Q: The target is a nucleotidyltransferase domain-containing protein from the Bacteroidota/Chlorobiota group: MPYGLSENILRQLTAVFDKYIQINEVILYGSRAKGNYNEGSDIDLTIVGDQLDFSILQQVNTDIDQLNLPWLFDISDYKTINNKKLIDHINRVGITIYKEEQ

The starting minibinder is: MTKEELKKAIEELKEQARKSPKLAINNLRLIVKYGGEFISELIKEAVKKEGKSPEEILKEILELYEEVKNN

A model of the two together, with the target as the first chain:
């Protein structure tokens, strides 16, 4: 299972992201992307998209919660990240788990 | 994010913590990212109104998180 996430879990997450035209790409980073995680590790995601705002990300959290998964999620809007070390980490180890075709 | 949107999000967080602690923690992370200095101001206002310290509010959310994590 890649990054401790089954194909079924990845499909459920994809179904959530597909609901939002504003979401172009979702990138997994942090310990799961590096491979140094445990079963309880958070799922760190950054979202690449157009016109993302708090309301959209809050709704994404609500939809993910309805999946009843055993992990905490830490989601962010990639464009709002100002920390250079975090940006470098995402670019170095980030794994795209969702990308809108076309 | 407007100050009114932030106040509403913080008020909703308390109810979410009772019903779905994971959702409350995930949304707290968003509020911190979007709220910035305004989050500090609004937490101070809530503390004055309810008589709870910011540490008590955060402790309540973390205690609910630990209950969910252990069950």

Where do they meet?

A: The binder lays its second helix across the target's helical F54, L57, Q58, N61 and D65, its strand from F73 to D77, and loop residues including D42 and L72. Each effect rests on a modelled interface, so structures and outcomes alike are computed, not measured.

Q: What do the binder mutations K19→I and L58→F together do to affinity?

A: Nothing meaningful; predicted affinity holds steady, and the starting design remains the incumbent. These positions, in helices 1 and 4, have no lasting contact with the target before or after. Binder K22 slips off target P70 at no evident cost.

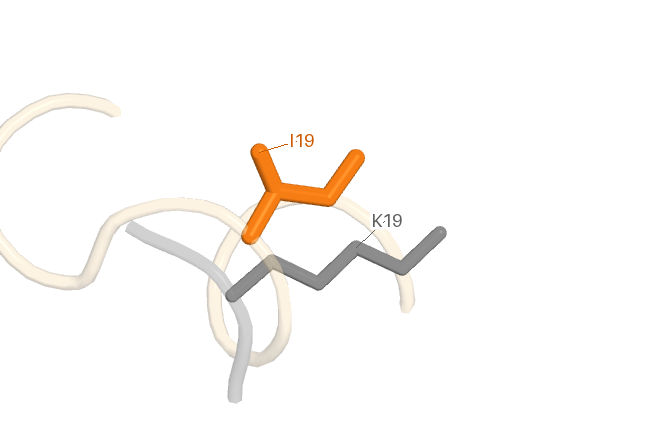
K19→I, with no target residue near enough to draw; close-ups show old side chains in gray, new ones in orange and target residues in blue. The close-ups each come from a single predicted structure, whose polar contacts are dashed; the text goes by what most predictions agree on, which may be fewer bonds.

Q: Classify T2→S, I10→L, L13→A and K59→E together: enhancing, neutral or detrimental?

A: Enhancing, by prediction, so this becomes the incumbent. Position 2 is in a loop, 10 and 13 in helix 1, and 59 in helix 4, all out of contact with the target. Binder R29 loses its hydrogen bond to target F73's backbone, and binder L30 leaves target I75. The contacts don't explain the gain, and no single mutation can take credit.

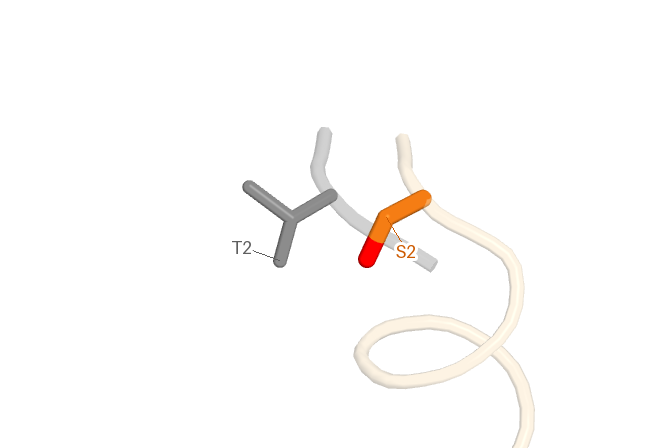
T2→S, with no target residue close enough to show.

Q: Is L30→P bad news for binding?

A: Yes, predicted binding suffers badly, and the mutant is dropped. In helix 2, the leucine nestles against target F54, L57 and Q58; with proline, no reliable placement emerges. Proline probably both fits this largely greasy patch poorly and disrupts the helix.

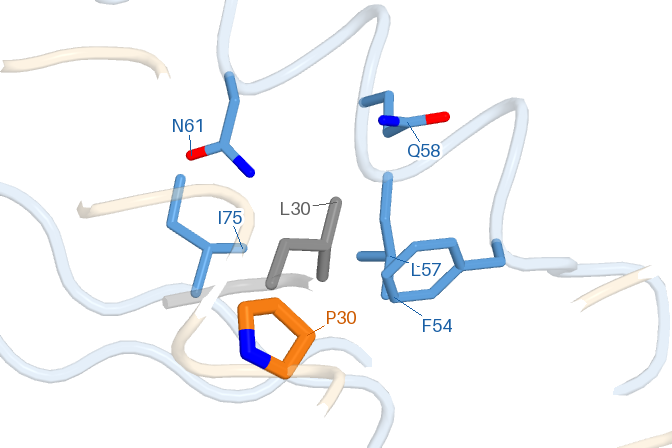
L30→P beside target F54, L57, Q58, N61 and I75.

Q: Would M1→F with K22→M count as affinity-maturing?

A: No, the pair erodes predicted affinity and is set aside. At the binder's tip, either side chain touches target F54. In helix 2, the lysine lies against target P70 and L72, the methionine against W71 and L72. Losing a positive charge near an acidic surface may matter, but either mutation could be responsible.

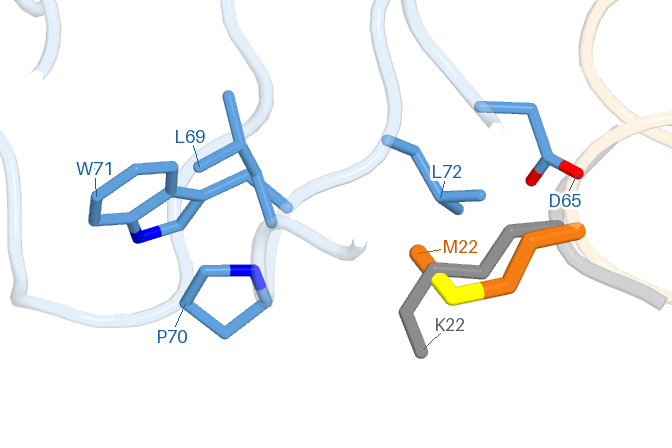
K22→M near target D65, L69, P70, W71 and L72.

Q: Would you expect E12→D, R29→K, L30→F and Y34→W to help the binder engage?

A: No, they should greatly hinder engagement, so the incumbent stays. Its E12, in helix 1, hydrogen-bonds to target Q58. In helix 2, R29 forms a salt bridge with target D42, while L30 and Y34 both meet target F54. The mutant has no dependable docking. Shorter polar side chains may fall short and larger rings may crowd, but these effects can't be separated.

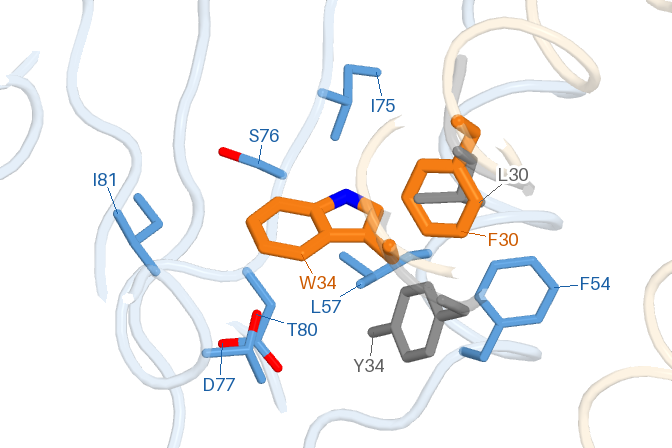
L30→F and Y34→W near target F54, L57, I75, S76 and D77.

Q: What does I31→Y do to affinity?

A: It sharply lowers predicted affinity and isn't kept. Both side chains reach target F54 from helix 2. Tyrosine adds a hydrogen bond to target Q58, while binder E12 loses its own bond to that residue. Even with binder R29 regaining target F73's backbone, the bulky ring appears to suit this spot less than compact isoleucine.

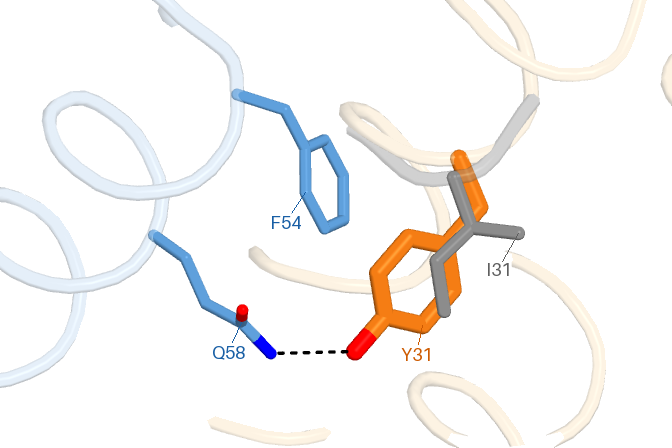
I31→Y beside target F54 and Q58.

Q: How would you classify K19→I with P54→V?

A: As enhancing in the prediction; both carry forward into a new incumbent. Neither binder position, in helices 1 and 4, holds onto the target before or after. Replacing proline might steady helix 4, but the contacts offer no explanation, and valine's contribution isn't isolated.

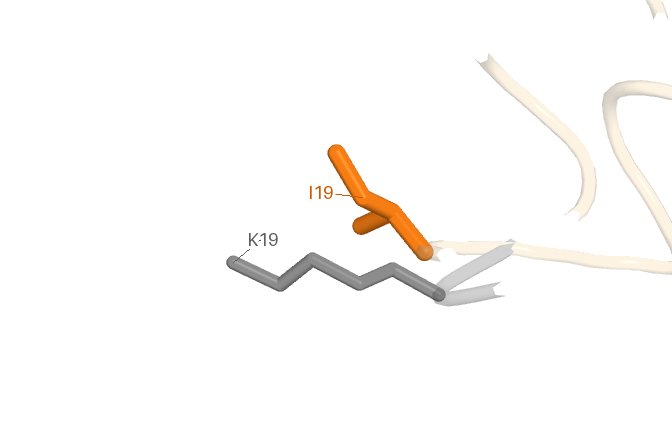
K19→I, with no target residue in drawing range.

Q: Is L58→F on its own bad news?

A: No, it's neutral news for predicted binding, and leucine stays. This helix 4 position remains clear of the target and seems to tolerate either hydrophobic side chain.

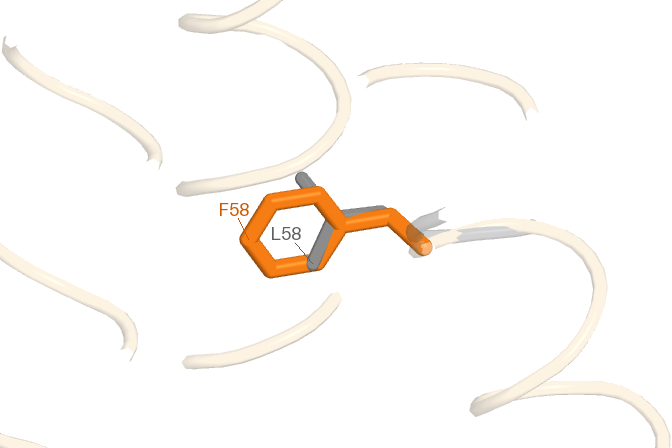
L58→F, with no target residue nearby to display.

Q: Would L23→R mature affinity?

A: No, it severely erodes predicted affinity and is discarded. The helix 2 leucine rests against target N61 and D65. Arginine might seem a natural partner for aspartate, yet the mutant finds no convincing position. A snug, uncharged side chain appears to matter more than a possible salt bridge.

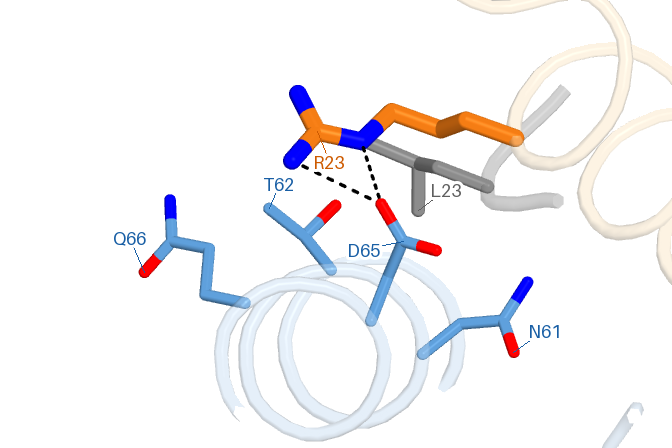
L23→R near target N61, T62, D65 and Q66.

Q: Should L30→P with Y34→L help engagement?

A: No, it should hinder it greatly, and neither is kept. The original helix 2 residues both cover target F54 and L57, whereas the mutant's placement is uncertain. Proline alone already has that effect, so little can be learned about leucine at 34.

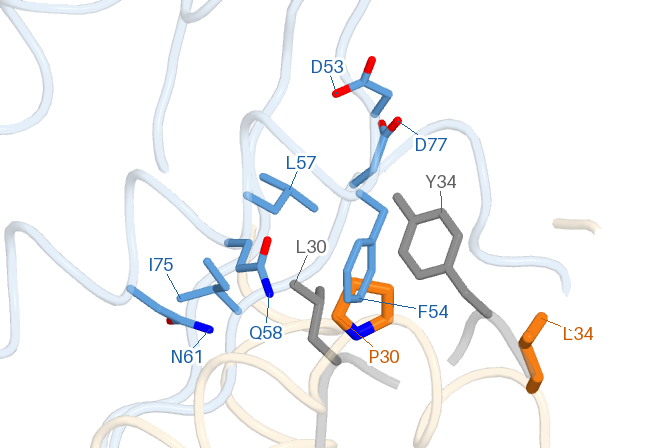
L30→P and Y34→L, overlaid on the earlier design's pose, near target D53, F54, L57, Q58 and D77.

Q: What does L62→E do to affinity?

A: Predicted affinity falls steeply, so leucine stays. Neither residue engages the target from helix 4, leaving the contacts uninformative. One possibility is that the charge disrupts hydrophobic packing within the binder.

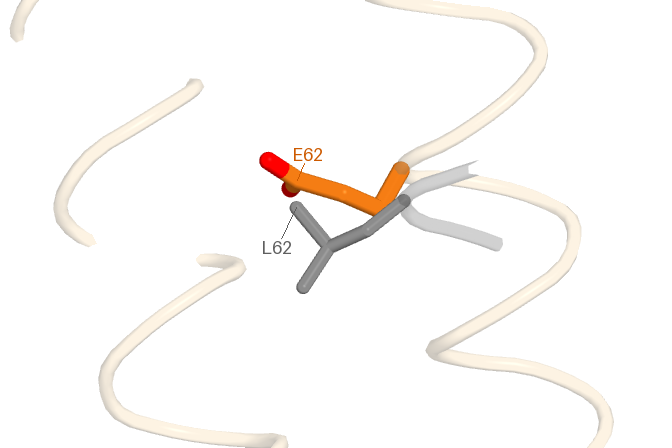
L62→E, with no target residue close enough to include.

Q: Are L10→I, E15→K, I19→K and I25→L together enhancing, neutral or detrimental?

A: Strongly detrimental, as modelled; the incumbent stands. The first three lie in helix 1, off the interface, and two undo earlier mutations. Position 25, in helix 2, touches target L72 either way. Elsewhere, binder K22 gains a hydrogen bond to target L69's backbone and binder Y34 one to target D77, but binder E12 and S20 lose theirs to target Q58 and D65. That suggests a less favorable seating, with no single cause identified.

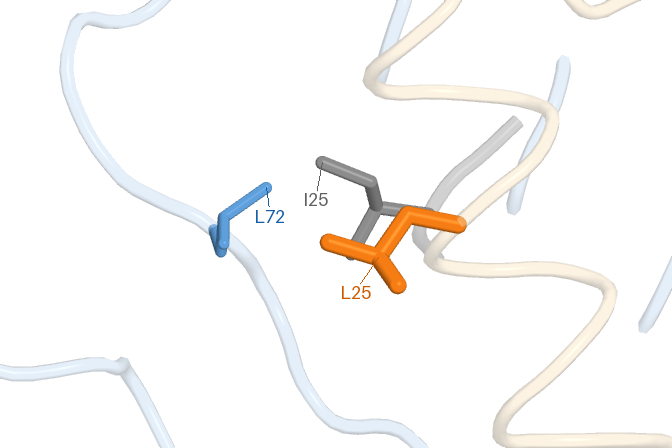
I25→L beside target L72.

Q: Is L23→D with R29→Q bad news for binding?

A: Yes, predicted binding suffers heavily, and both are dropped. These helix 2 mutations leave no trustworthy arrangement. Aspartate would put negative charge where leucine meets target N61 and D65, and glutamine cannot reproduce arginine's salt bridge to target D42. Either could hurt.

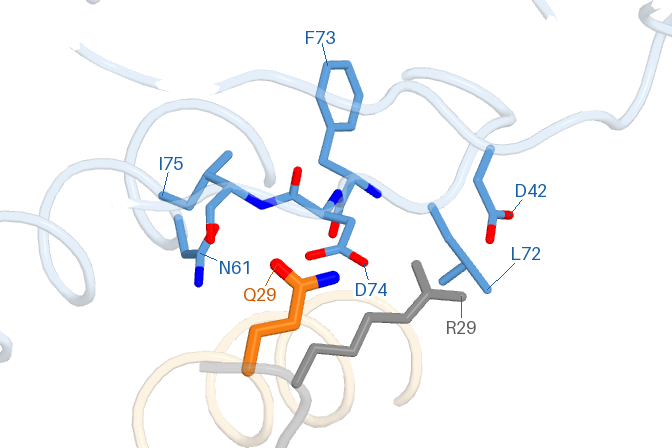
R29→Q, overlaid on the earlier design's pose, near target D42, L72, F73 and D74.

Q: Would E12→D with N27→D be affinity-maturing?

A: No, predicted affinity erodes drastically, so neither stays. Binder E12 and N27 hydrogen-bond to target Q58 and N61 respectively, and the mutant has no clear binding position. Plausibly the shorter acid at 12 can't reach, or the acid at 27 misses asparagine's hydrogen-bond donor.

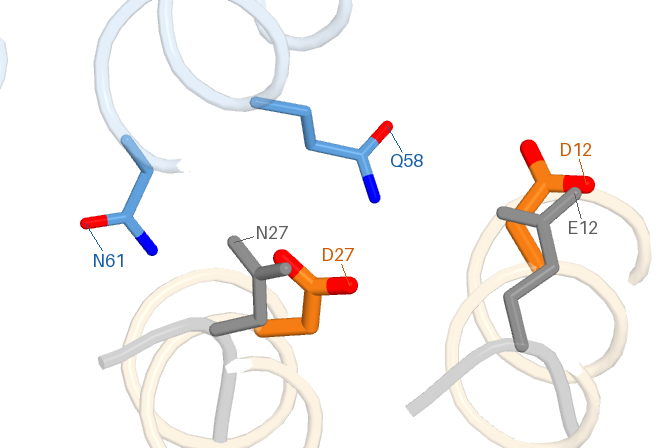
N27→D and E12→D beside target Q58 and N61.

Q: Would you expect N27→L to help engagement?

A: No, it should hinder it, and asparagine stays. Leucine trades this helix 2 position's hydrogen bond with target N61 for a touch against target Q58. Binder N26 also loses its backbone bond to N61. The spot seems to favor a neutral amide, which fits the aspartate mutant too.

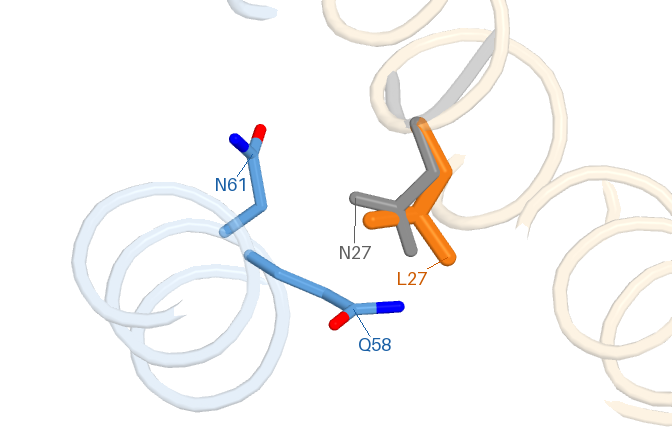
N27→L beside target Q58 and N61.

Q: What does N26→F do to affinity?

A: Nothing meaningful in the prediction, so the incumbent stays. In helix 2, the asparagine hydrogen-bonds to target F73's backbone. Phenylalanine gives that up but spreads over target N61, D65, L72 and F73, keeping the backbone bond to N61. Binder K22 and R29 pick up bonds to the target's backbone. These gains may simply offset the loss.

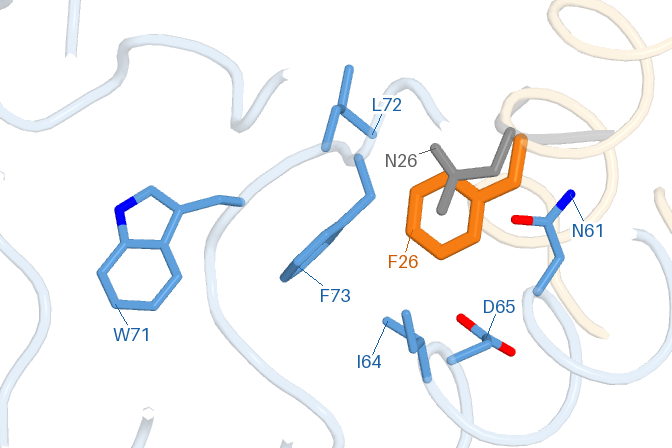
N26→F among target N61, I64, D65, W71, L72 and F73.

Q: How would you classify I43→V?

A: Enhancing for predicted affinity, making this the incumbent. The helix 3 side chain loses one methyl group and stays out of touch with the target. Contacts can't account for the gain; a subtle adjustment within the binder might.

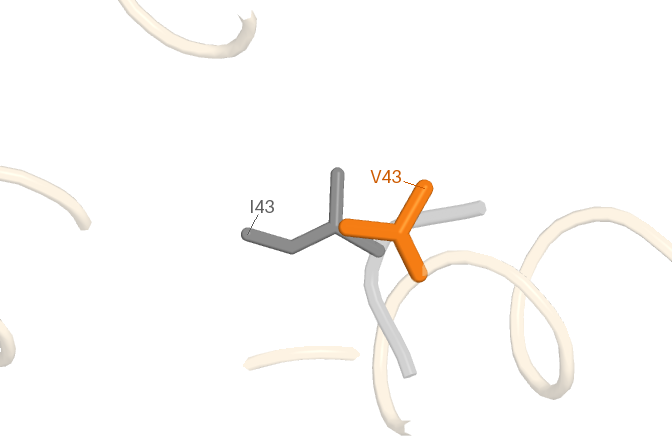
I43→V, with no target residue near enough to appear.

Q: Is L30→F alone bad news?

A: Yes, predicted binding suffers greatly, and leucine stays. Its fit against target F54, L57 and Q58 gives way to no credible docking. With proline also unfavorable, the position seems to need leucine's particular shape, beyond mere hydrophobicity.

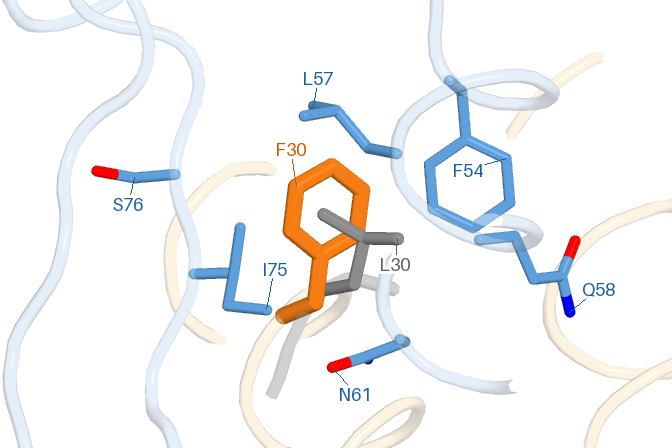
L30→F near target F54, L57, Q58, N61, I75 and S76.

Q: Which design comes out best?

A: The one carrying T2→S, I10→L, L13→A, K19→I, I43→V, P54→V and K59→E. It is predicted to bind far better than the start, with a confidently modelled interface, though none of these positions keeps contact with the target.

Its sequence is: MSKEELKKALEEAKEQARISPKLAINNLRLIVKYGGEFISELVKEAVKKEGKSVEEILEEILELYEEVKNN

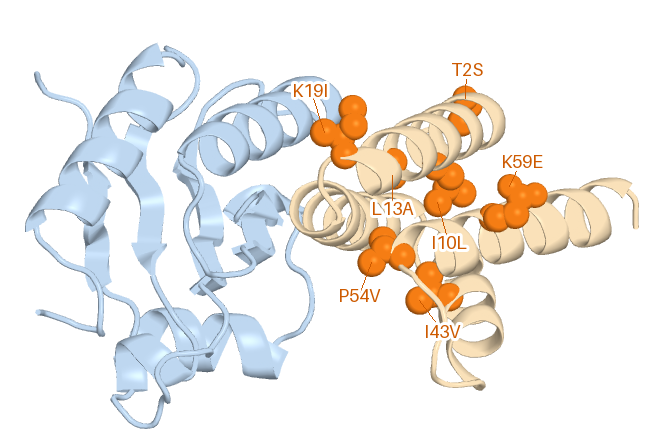
The whole final complex, with the target pale blue, the binder pale orange and side chains differing from the start as orange spheres.

Q: What does this target want from a binder?

A: The predictions favor a helix presenting fitted aliphatic side chains: L30 against target F54 and L57, I31 against F54, and L23 against N61 and D65. They also favor an amide at 27, hydrogen-bonding to target N61. Position 26 accepts asparagine or phenylalanine.

The best design also keeps binder R29 and K33 paired with target D42 and D74, E12 and S20 bonded to target Q58 and D65, K22 and I25 against target L72, and Y34 over target F54 and L57. None of those is tested alone.

The predictions argue against proline at 30, bulky rings at 30 or 31, and charge at 23 or at the binder's own L62. They favor preserving the contact face and making refinements elsewhere in the binder.